# A nanobody against a bacterial response regulator

The target is a response regulator from a Gammaproteobacteria bacterium, possibly just one domain of it.

Target sequence: MTVAAGDTKSVLIVDDDASLRQMLCWAFEDKGYYTWGAGDSASAIDAVRGLSFSFALIDYHLPDGDGLTLMQLLKSHAPRLRLVLMSGDPSTVAAALGGRNAAVTFFEKPVPVLKIDRLFLGKTQA

Starting nanobody: QVQLVESGGGLVQPGRSLRLSCAASGYTISRRTMAWYRQAPGKQRELVASIFNERQTYYADSVKGRFTISRDNGKNTVYLQMNSLKPEDTAVYYCNVRNSDYWGQGTQVTVSS

A model of the two together, with the target as the first chain:
């Protein structure tokens, strides 16, 4: 109950594609999450400063930086935030991780919303 | 066609209360995060409060403890109870379906002696 699975179902979704961002936000709302969409790194940081989230789903390619850098910044502001990367270009993400794939949860687009939901709620399954 | 219609604004003295309503038509809000924003003259629009359900709400620091957001899904309506109003709360208040372009036309709230 007091573990992450007992936290408020809340997710920050960061993607510069407004249609995909809306679709993902509404898909997670249909699964019972409070959602917040952000179109770039700066907006995501502002959201984490002003709002509390249990989870974040972050696009690797953002207009003002990459999603891996954003994950690091968000983690410093919200150390308990559980973060997932997404990308339409998985080979670029794999190269950027440099063999540290096990330390970062990552999904190729189009992302499997049901699988991500189970990951967030189960905490230990991927 | 989606319409969000705000009501309940007006002129009140400091310390008094107002209750804003946002009635939605053409769209069912029950599974969506709804928000109130406000915009004072010469300032940027700012988020005041948002609600997904009664346990998942957000309030700006400037209104926390004074304002309460709520919803009645049977009436497809969102409310903002505004207590202990201050002159700094003077603004046009807008209802919004979060993560969408659906906005109301706004209702004026003026708090002054």
């Amino acid at each position: 109950m007091t573990v992450a699975a007992g936290d408020t179902k809340s997710v920050l979704i960061v993607d510069d594609d407004a249609s995909l961002r809306q679709m993902l936000c509404w898909a997670f709302e249909d699964k019972g999450y409070y959602t917040w969409g952000a179109g770039d790194s700066a907006s995501a940081i502002d959201a984490v400063r002003g709002l509390s989230f249990s989870f974040a789903l972050i696009d690797y390619h953002l207009p003002d930086g990459d999603g891996l850098t954003l994950m690091q910044l968000l983690k410093s502001h919200a150390p308990r935030l559980r973060l997932v990367l997404m990308s339409g270009d998985p080979s670029t993400v794999a190269a950027a991780l440099g063999g540290r794939n096990a330390a970062v949860t990552f999904f190729e687009k189009p992302v499997p919303v049901l699988k991500i939901d189970r990951l967030f709620l189960g905490k230990t399954q991927a | 066609q989606v319409q969000l219609v705000e009501s309940g604004g007006g002129l009140v003295q400091p310390g008094r209360s107002l209750r804003l309503s946002c009635a939605a038509s053409g769209y069912t809000i029950s599974r969506r995060t709804m928000a109130w924003y406000r915009q004072a003259p010469g300032k940027q629009r700012e988020l005041v409060a948002s609600i997904f359900n009664e346990r998942q709400t957000y309030y700006a620091d400037s209104v926390k403890g004074r304002f309460t957001i709520s919803r009645d899904n049977g009436k497809n309506t969102v409310y903002l109870q505004m207590n202990s109003l201050k002159p700094e709360d003077t603004a046009v208040y807008y209802c919004n379906v979060r993560n969408s372009d659906y906005w109301g036309q706004g209702t004026q709230v003026t708090v002054s002696s």

The site spans a helix (target Q22 to D30), a strand (target Y34 to G37) and their surroundings. Numbering is sequential along each chain and follows no antibody scheme. Residues belong to the binder unless called the target's.

All structures here are computer models, and every binding outcome is predicted from them, not measured. Each mutant is made from, and compared with, the current lead, initially the starting nanobody.

## The helix and nearby strands

What does R32D/N99Y do? R32 in CDR1 forms a salt bridge with target E29, while N99 in CDR3 rests on target C25 and hydrogen-bonds to the target G37 backbone.

Prediction: The mutant is less likely to bind, by the model, and has no reliable pose. Aspartate may repel target E29, and tyrosine may crowd the strand.

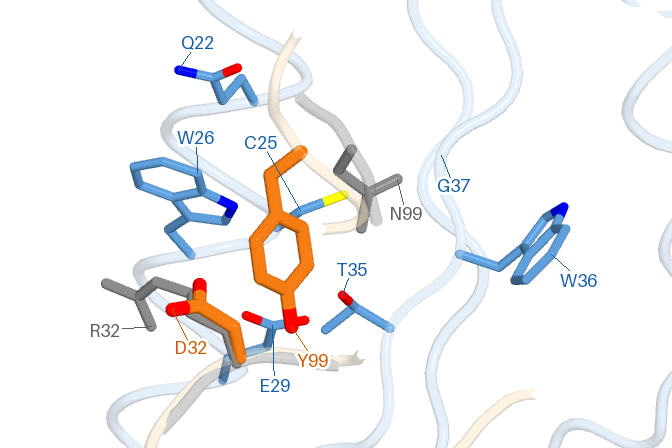
R32D/N99Y laid onto the earlier pose near target C25, E29 and G37, with old side chains gray, new ones orange and target residues blue. These views use one predicted model apiece and draw its polar contacts as dashes; the text follows the consensus of the predictions, so the two can differ.

How does Y27V/Q56R fare? Y27 in CDR1 only grazes target W26, and Q56 in CDR2 has no lasting contact.

Prediction: Binding is more likely, by the model, and this becomes the current lead. R56 packs against target D7 and Y34, forms a salt bridge with that aspartate, and hydrogen-bonds to target S10 and the target S52 backbone. V27 still grazes target W26, which V97 now packs against. Arginine's reach and charge plausibly help, though neither substitution is tested alone.

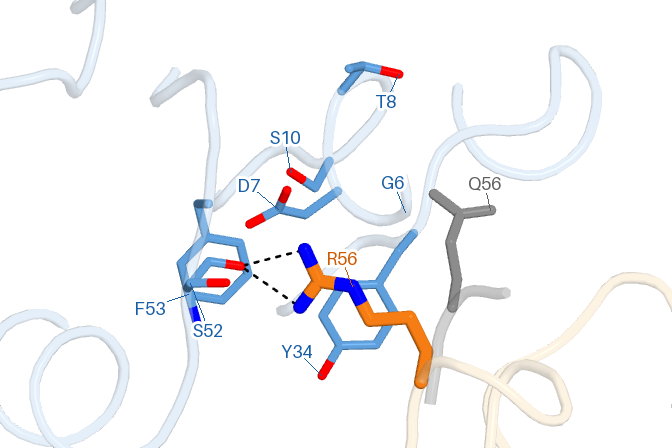
Q56R with target D7, S10, Y34 and S52.

What about F52L/N99Q? F52 in CDR2 lies against target Y33 and Y34. In this lead, N99 also hydrogen-bonds to target T35.

Prediction: The model finds this mutant far less likely to bind and cannot place it confidently. Leucine lacks an aromatic face, and glutamine may carry the amide past its partners.

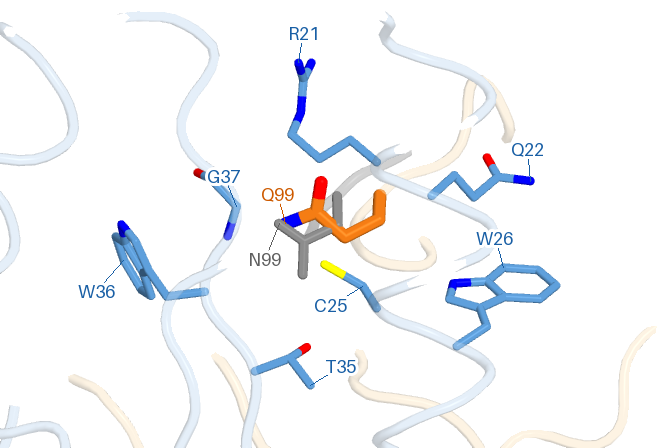
N99Q with target C25, T35 and G37.

What follows from V27L/N99K? V27 skims target W26, and N99 contacts target C25, T35 and G37.

Prediction: Binding becomes much less likely in the model, with no settled pose. Lysine is longer than asparagine and cannot accept hydrogen bonds, so it may be the greater problem.

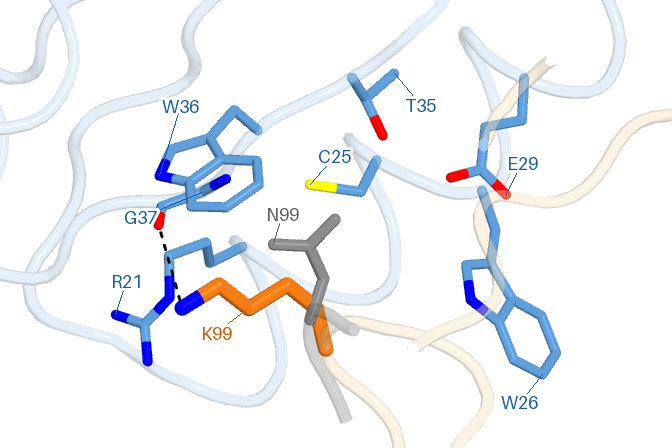
N99K with target C25, T35 and G37.

## The acidic patch and the aromatic strand

How does R31Y/R98L compare? R31 in CDR1 brushes target E29 and D30, and R98 in CDR3 lies on target W36.

Prediction: By the model, it is less likely to bind. Y31 and L98 keep the same contacts, so these do not explain the decline. Losing positive charge near an acidic patch might.

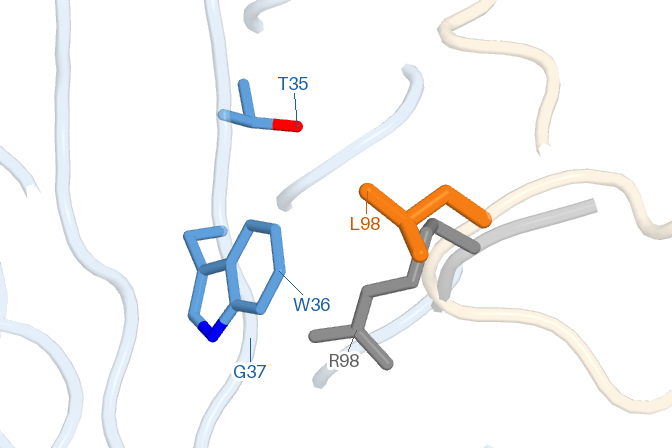
R98L with target T35, W36 and G37.

And R31Y/F52L? R31 borders target E29 and D30, while F52 covers target Y33 and Y34.

Prediction: This pair is far less likely to bind, by the model, and no convincing pose emerges. The previous mutant keeps a pose with R31Y, which casts suspicion on losing the ring at 52.

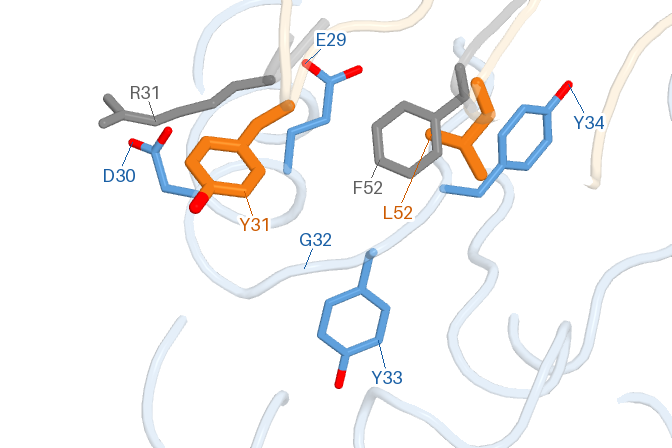
R31Y/F52L with target E29, D30, Y33 and Y34.

What happens with S50L/N99S? S50 in CDR2 lightly touches target W36, and N99 hydrogen-bonds to target T35 and G37.

Prediction: The modeled chance of binding falls sharply, and placement is uncertain. Leucine may crowd the tryptophan, while serine may be too short to replace the amide.

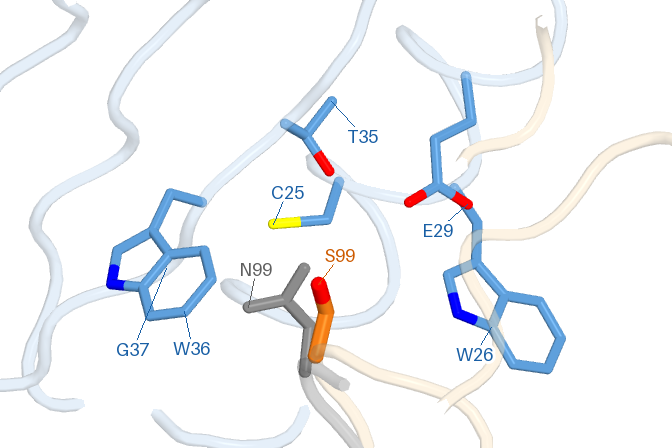
N99S with target C25, T35 and G37.

What does F52V/R55L change? F52 packs against target Y33 and Y34, and R55 in CDR2 just reaches target G6.

Prediction: The mutant is much less likely to bind, by the model, and lacks a dependable pose. Because R55 makes so little contact, shrinking residue 52 seems the likelier cause.

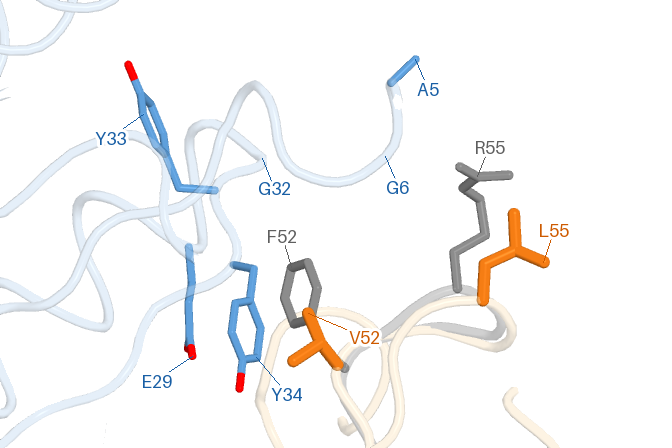
F52V/R55L laid onto the earlier pose near target G6, Y33 and Y34.

How about T33I/N99D? T33 in CDR1 grazes target E29, Y34 and T35, and N99 hydrogen-bonds to the target strand.

Prediction: The model rates binding less likely and offers no firm pose. Aspartate matches asparagine in size but cannot donate hydrogen bonds and may repel target E29. Isoleucine also removes a nearby hydroxyl.

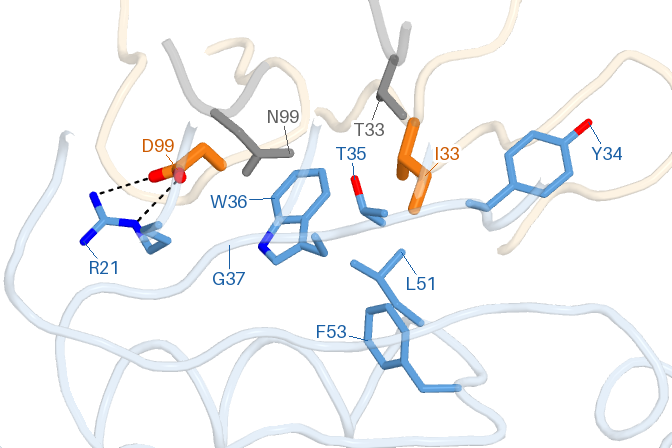
T33I/N99D with target Y34, T35, W36 and G37.

## Around target Y34 and C25

What is the effect of R56T/N99F? R56 contacts target D7, S10, Y34 and S52, and N99 contacts target C25, T35 and G37.

Prediction: It is less likely to bind, by the model, and the pose shifts. T56 retains only target Y34. F99 packs against target C25, W26, E29, T35 and W36, while F52 gains target E29 and the R98 backbone hydrogen-bonds to target W26. The broader packing apparently fails to repay the lost polar contacts.

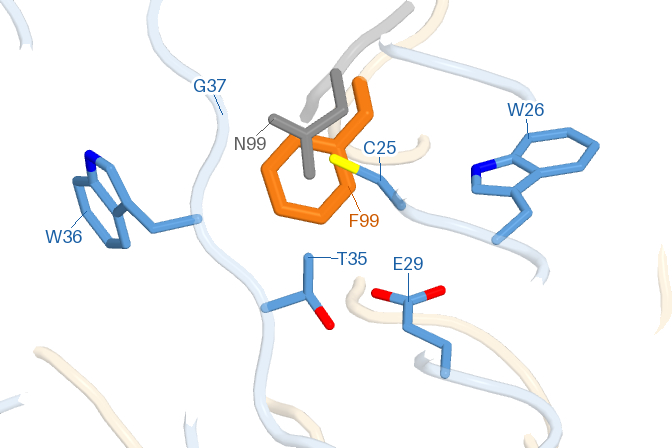
N99F with target C25, W26, E29, T35 and W36.

Where does F52T/R56Q land? Both old residues lie against target Y34, with F52 also on target Y33 and R56 paired with target D7.

Prediction: Binding is far less likely in the model, and the pose is unresolved. Glutamine at 56 allows a pose in the starting nanobody, so the small polar threonine probably adds to the damage.

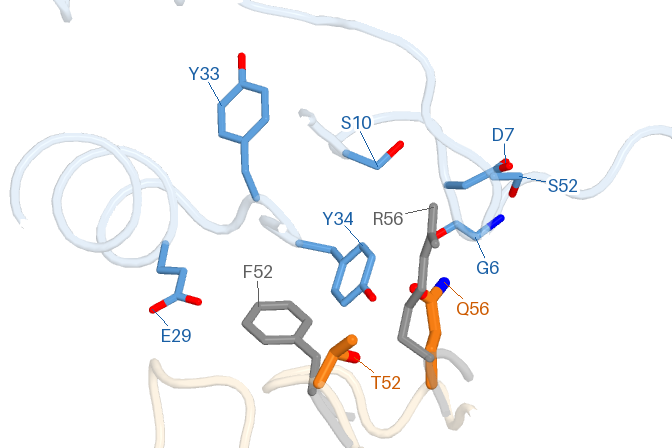
F52T/R56Q laid onto the earlier pose near target D7, Y33 and Y34.

What comes of R31Y/R56K? R31 skirts target E29 and D30, and R56 makes polar contacts with target D7, S10 and S52.

Prediction: The model makes binding much less likely, with no trustworthy pose. Lysine keeps the charge but lacks arginine's flat, branched hydrogen-bonding tip, which may matter here. R31Y could contribute too.

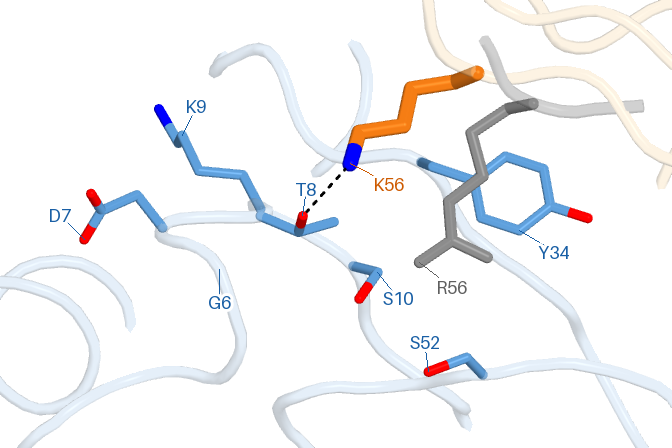
R56K with target D7, S10, Y34 and S52.

How does R56L/N99V behave? R56 hydrogen-bonds to target S10 and S52, and N99 to target T35 and G37.

Prediction: This mutant is far less likely to bind, by the model, and cannot be placed with confidence. Neither new side chain can hydrogen-bond, probably leaving polar target groups without partners.

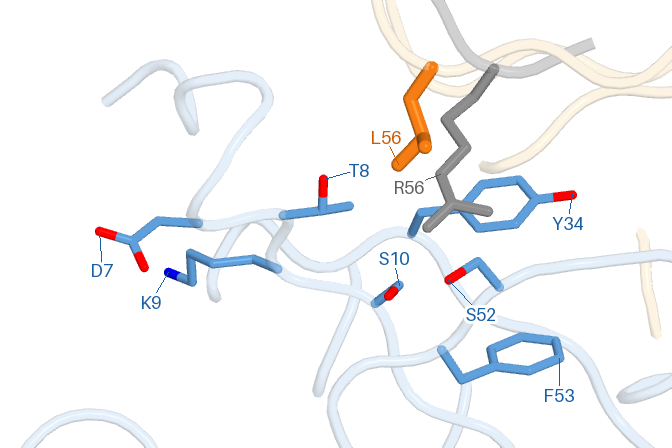
R56L with target D7, S10, Y34 and S52.

What about the neighbors in R98N/N99R? R98 rests on target W36, and N99 on target C25.

Prediction: Modeled binding is again far less likely, with no clear pose. Exchanging the side chains may leave too little length for the tryptophan and too much beside the cysteine.

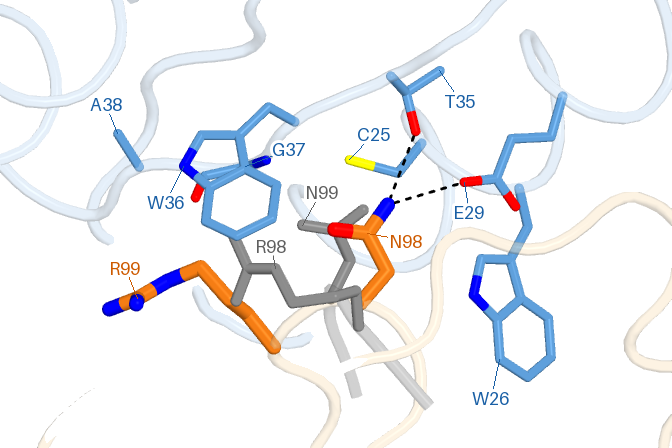
R98N/N99R with target C25, W36 and G37.

## Where CDR2 and CDR3 meet the site

What does F52W/E54P do? F52 sits on target Y33 and Y34, while E54 in CDR2 has no persistent contact.

Prediction: The mutant is more likely to bind, by the model, and becomes the current lead. W52 keeps both tyrosines and extends to target E29 and G32, although R56 stops packing against target D7. The larger ring probably covers this surface better. P54 makes no steady contact but could help by stiffening the loop or removing negative charge.

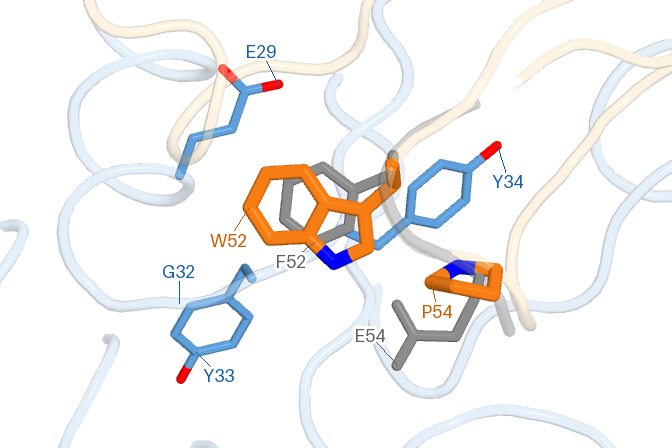
F52W/E54P with target E29, G32, Y33 and Y34.

How does Y58V/S100G fare? Y58 in CDR2 packs against target L51, and S100 in CDR3 against target Q22 and W26.

Prediction: By the model, binding is far more likely, making this the current lead. V58 keeps target L51, while G100 only skims target Q22 and W26. N99 gains hydrogen bonds to target E29 and the target T35 backbone, and its own backbone bonds to target W26. Glycine may let CDR3 settle more snugly, but its share cannot be separated from valine's.

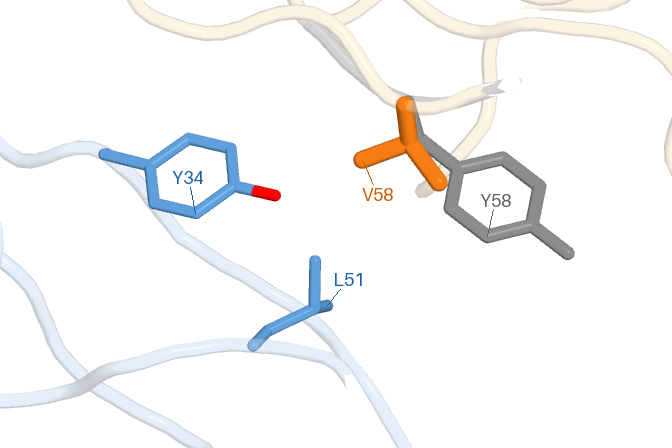
Y58V with target Y34 and L51.

What happens with S50R/N99P? S50 grazes target W36, and N99 contacts target C25, W26, E29, T35 and G37.

Prediction: The mutant is much less likely to bind, by the model, and has no credible pose. Proline lacks both the side-chain amide and the backbone NH, and arginine may not fit at 50.

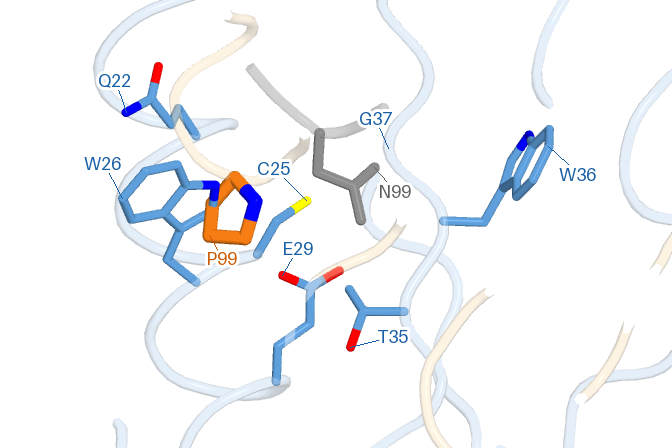
S50R/N99P laid onto the earlier pose near target C25, W26, E29, T35 and G37.

## What the target wants

The best design carries Y27V/F52W/E54P/Q56R/Y58V/S100G. It has a confidently modeled interface and is predicted to be far more likely to bind than the starting nanobody.

Final sequence: QVQLVESGGGLVQPGRSLRLSCAASGVTISRRTMAWYRQAPGKQRELVASIWNPRRTVYADSVKGRFTISRDNGKNTVYLQMNSLKPEDTAVYYCNVRNGDYWGQGTQVTVSS

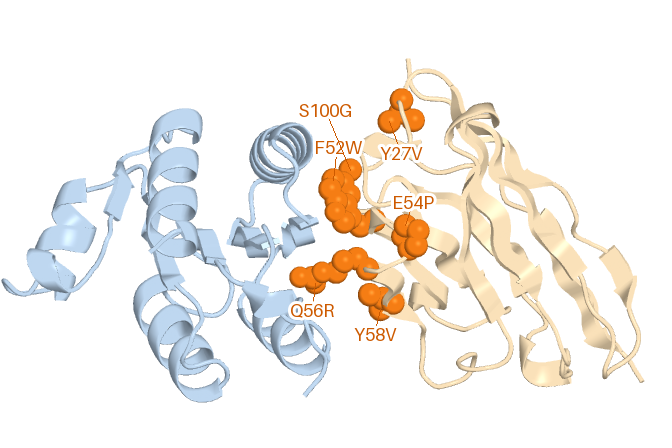
The final complex, with the target pale blue, the binder pale orange and side chains that differ from the start as orange spheres.

Since substitutions come in pairs, single-position preferences are inferences. The predictions favor asparagine at 99, hydrogen-bonding to both target helix and strand, with glycine beside it. They favor a large aromatic at 52 over target Y33 and Y34, and arginine at 56 reaching target S10 and S52.

In the final model, R31 and R32 supply positive charge to the target's E29/D30 patch, and T33 hydrogen-bonds to target E29. L47 and R98 cover target W36, while V97 and Y102 cover target W26. A compact valine at 58 suffices for target L51.

The predictions argue against replacing N99, shrinking residue 52, trading R56 even for lysine, enlarging S50, or removing positive charge beside the target's acidic patch.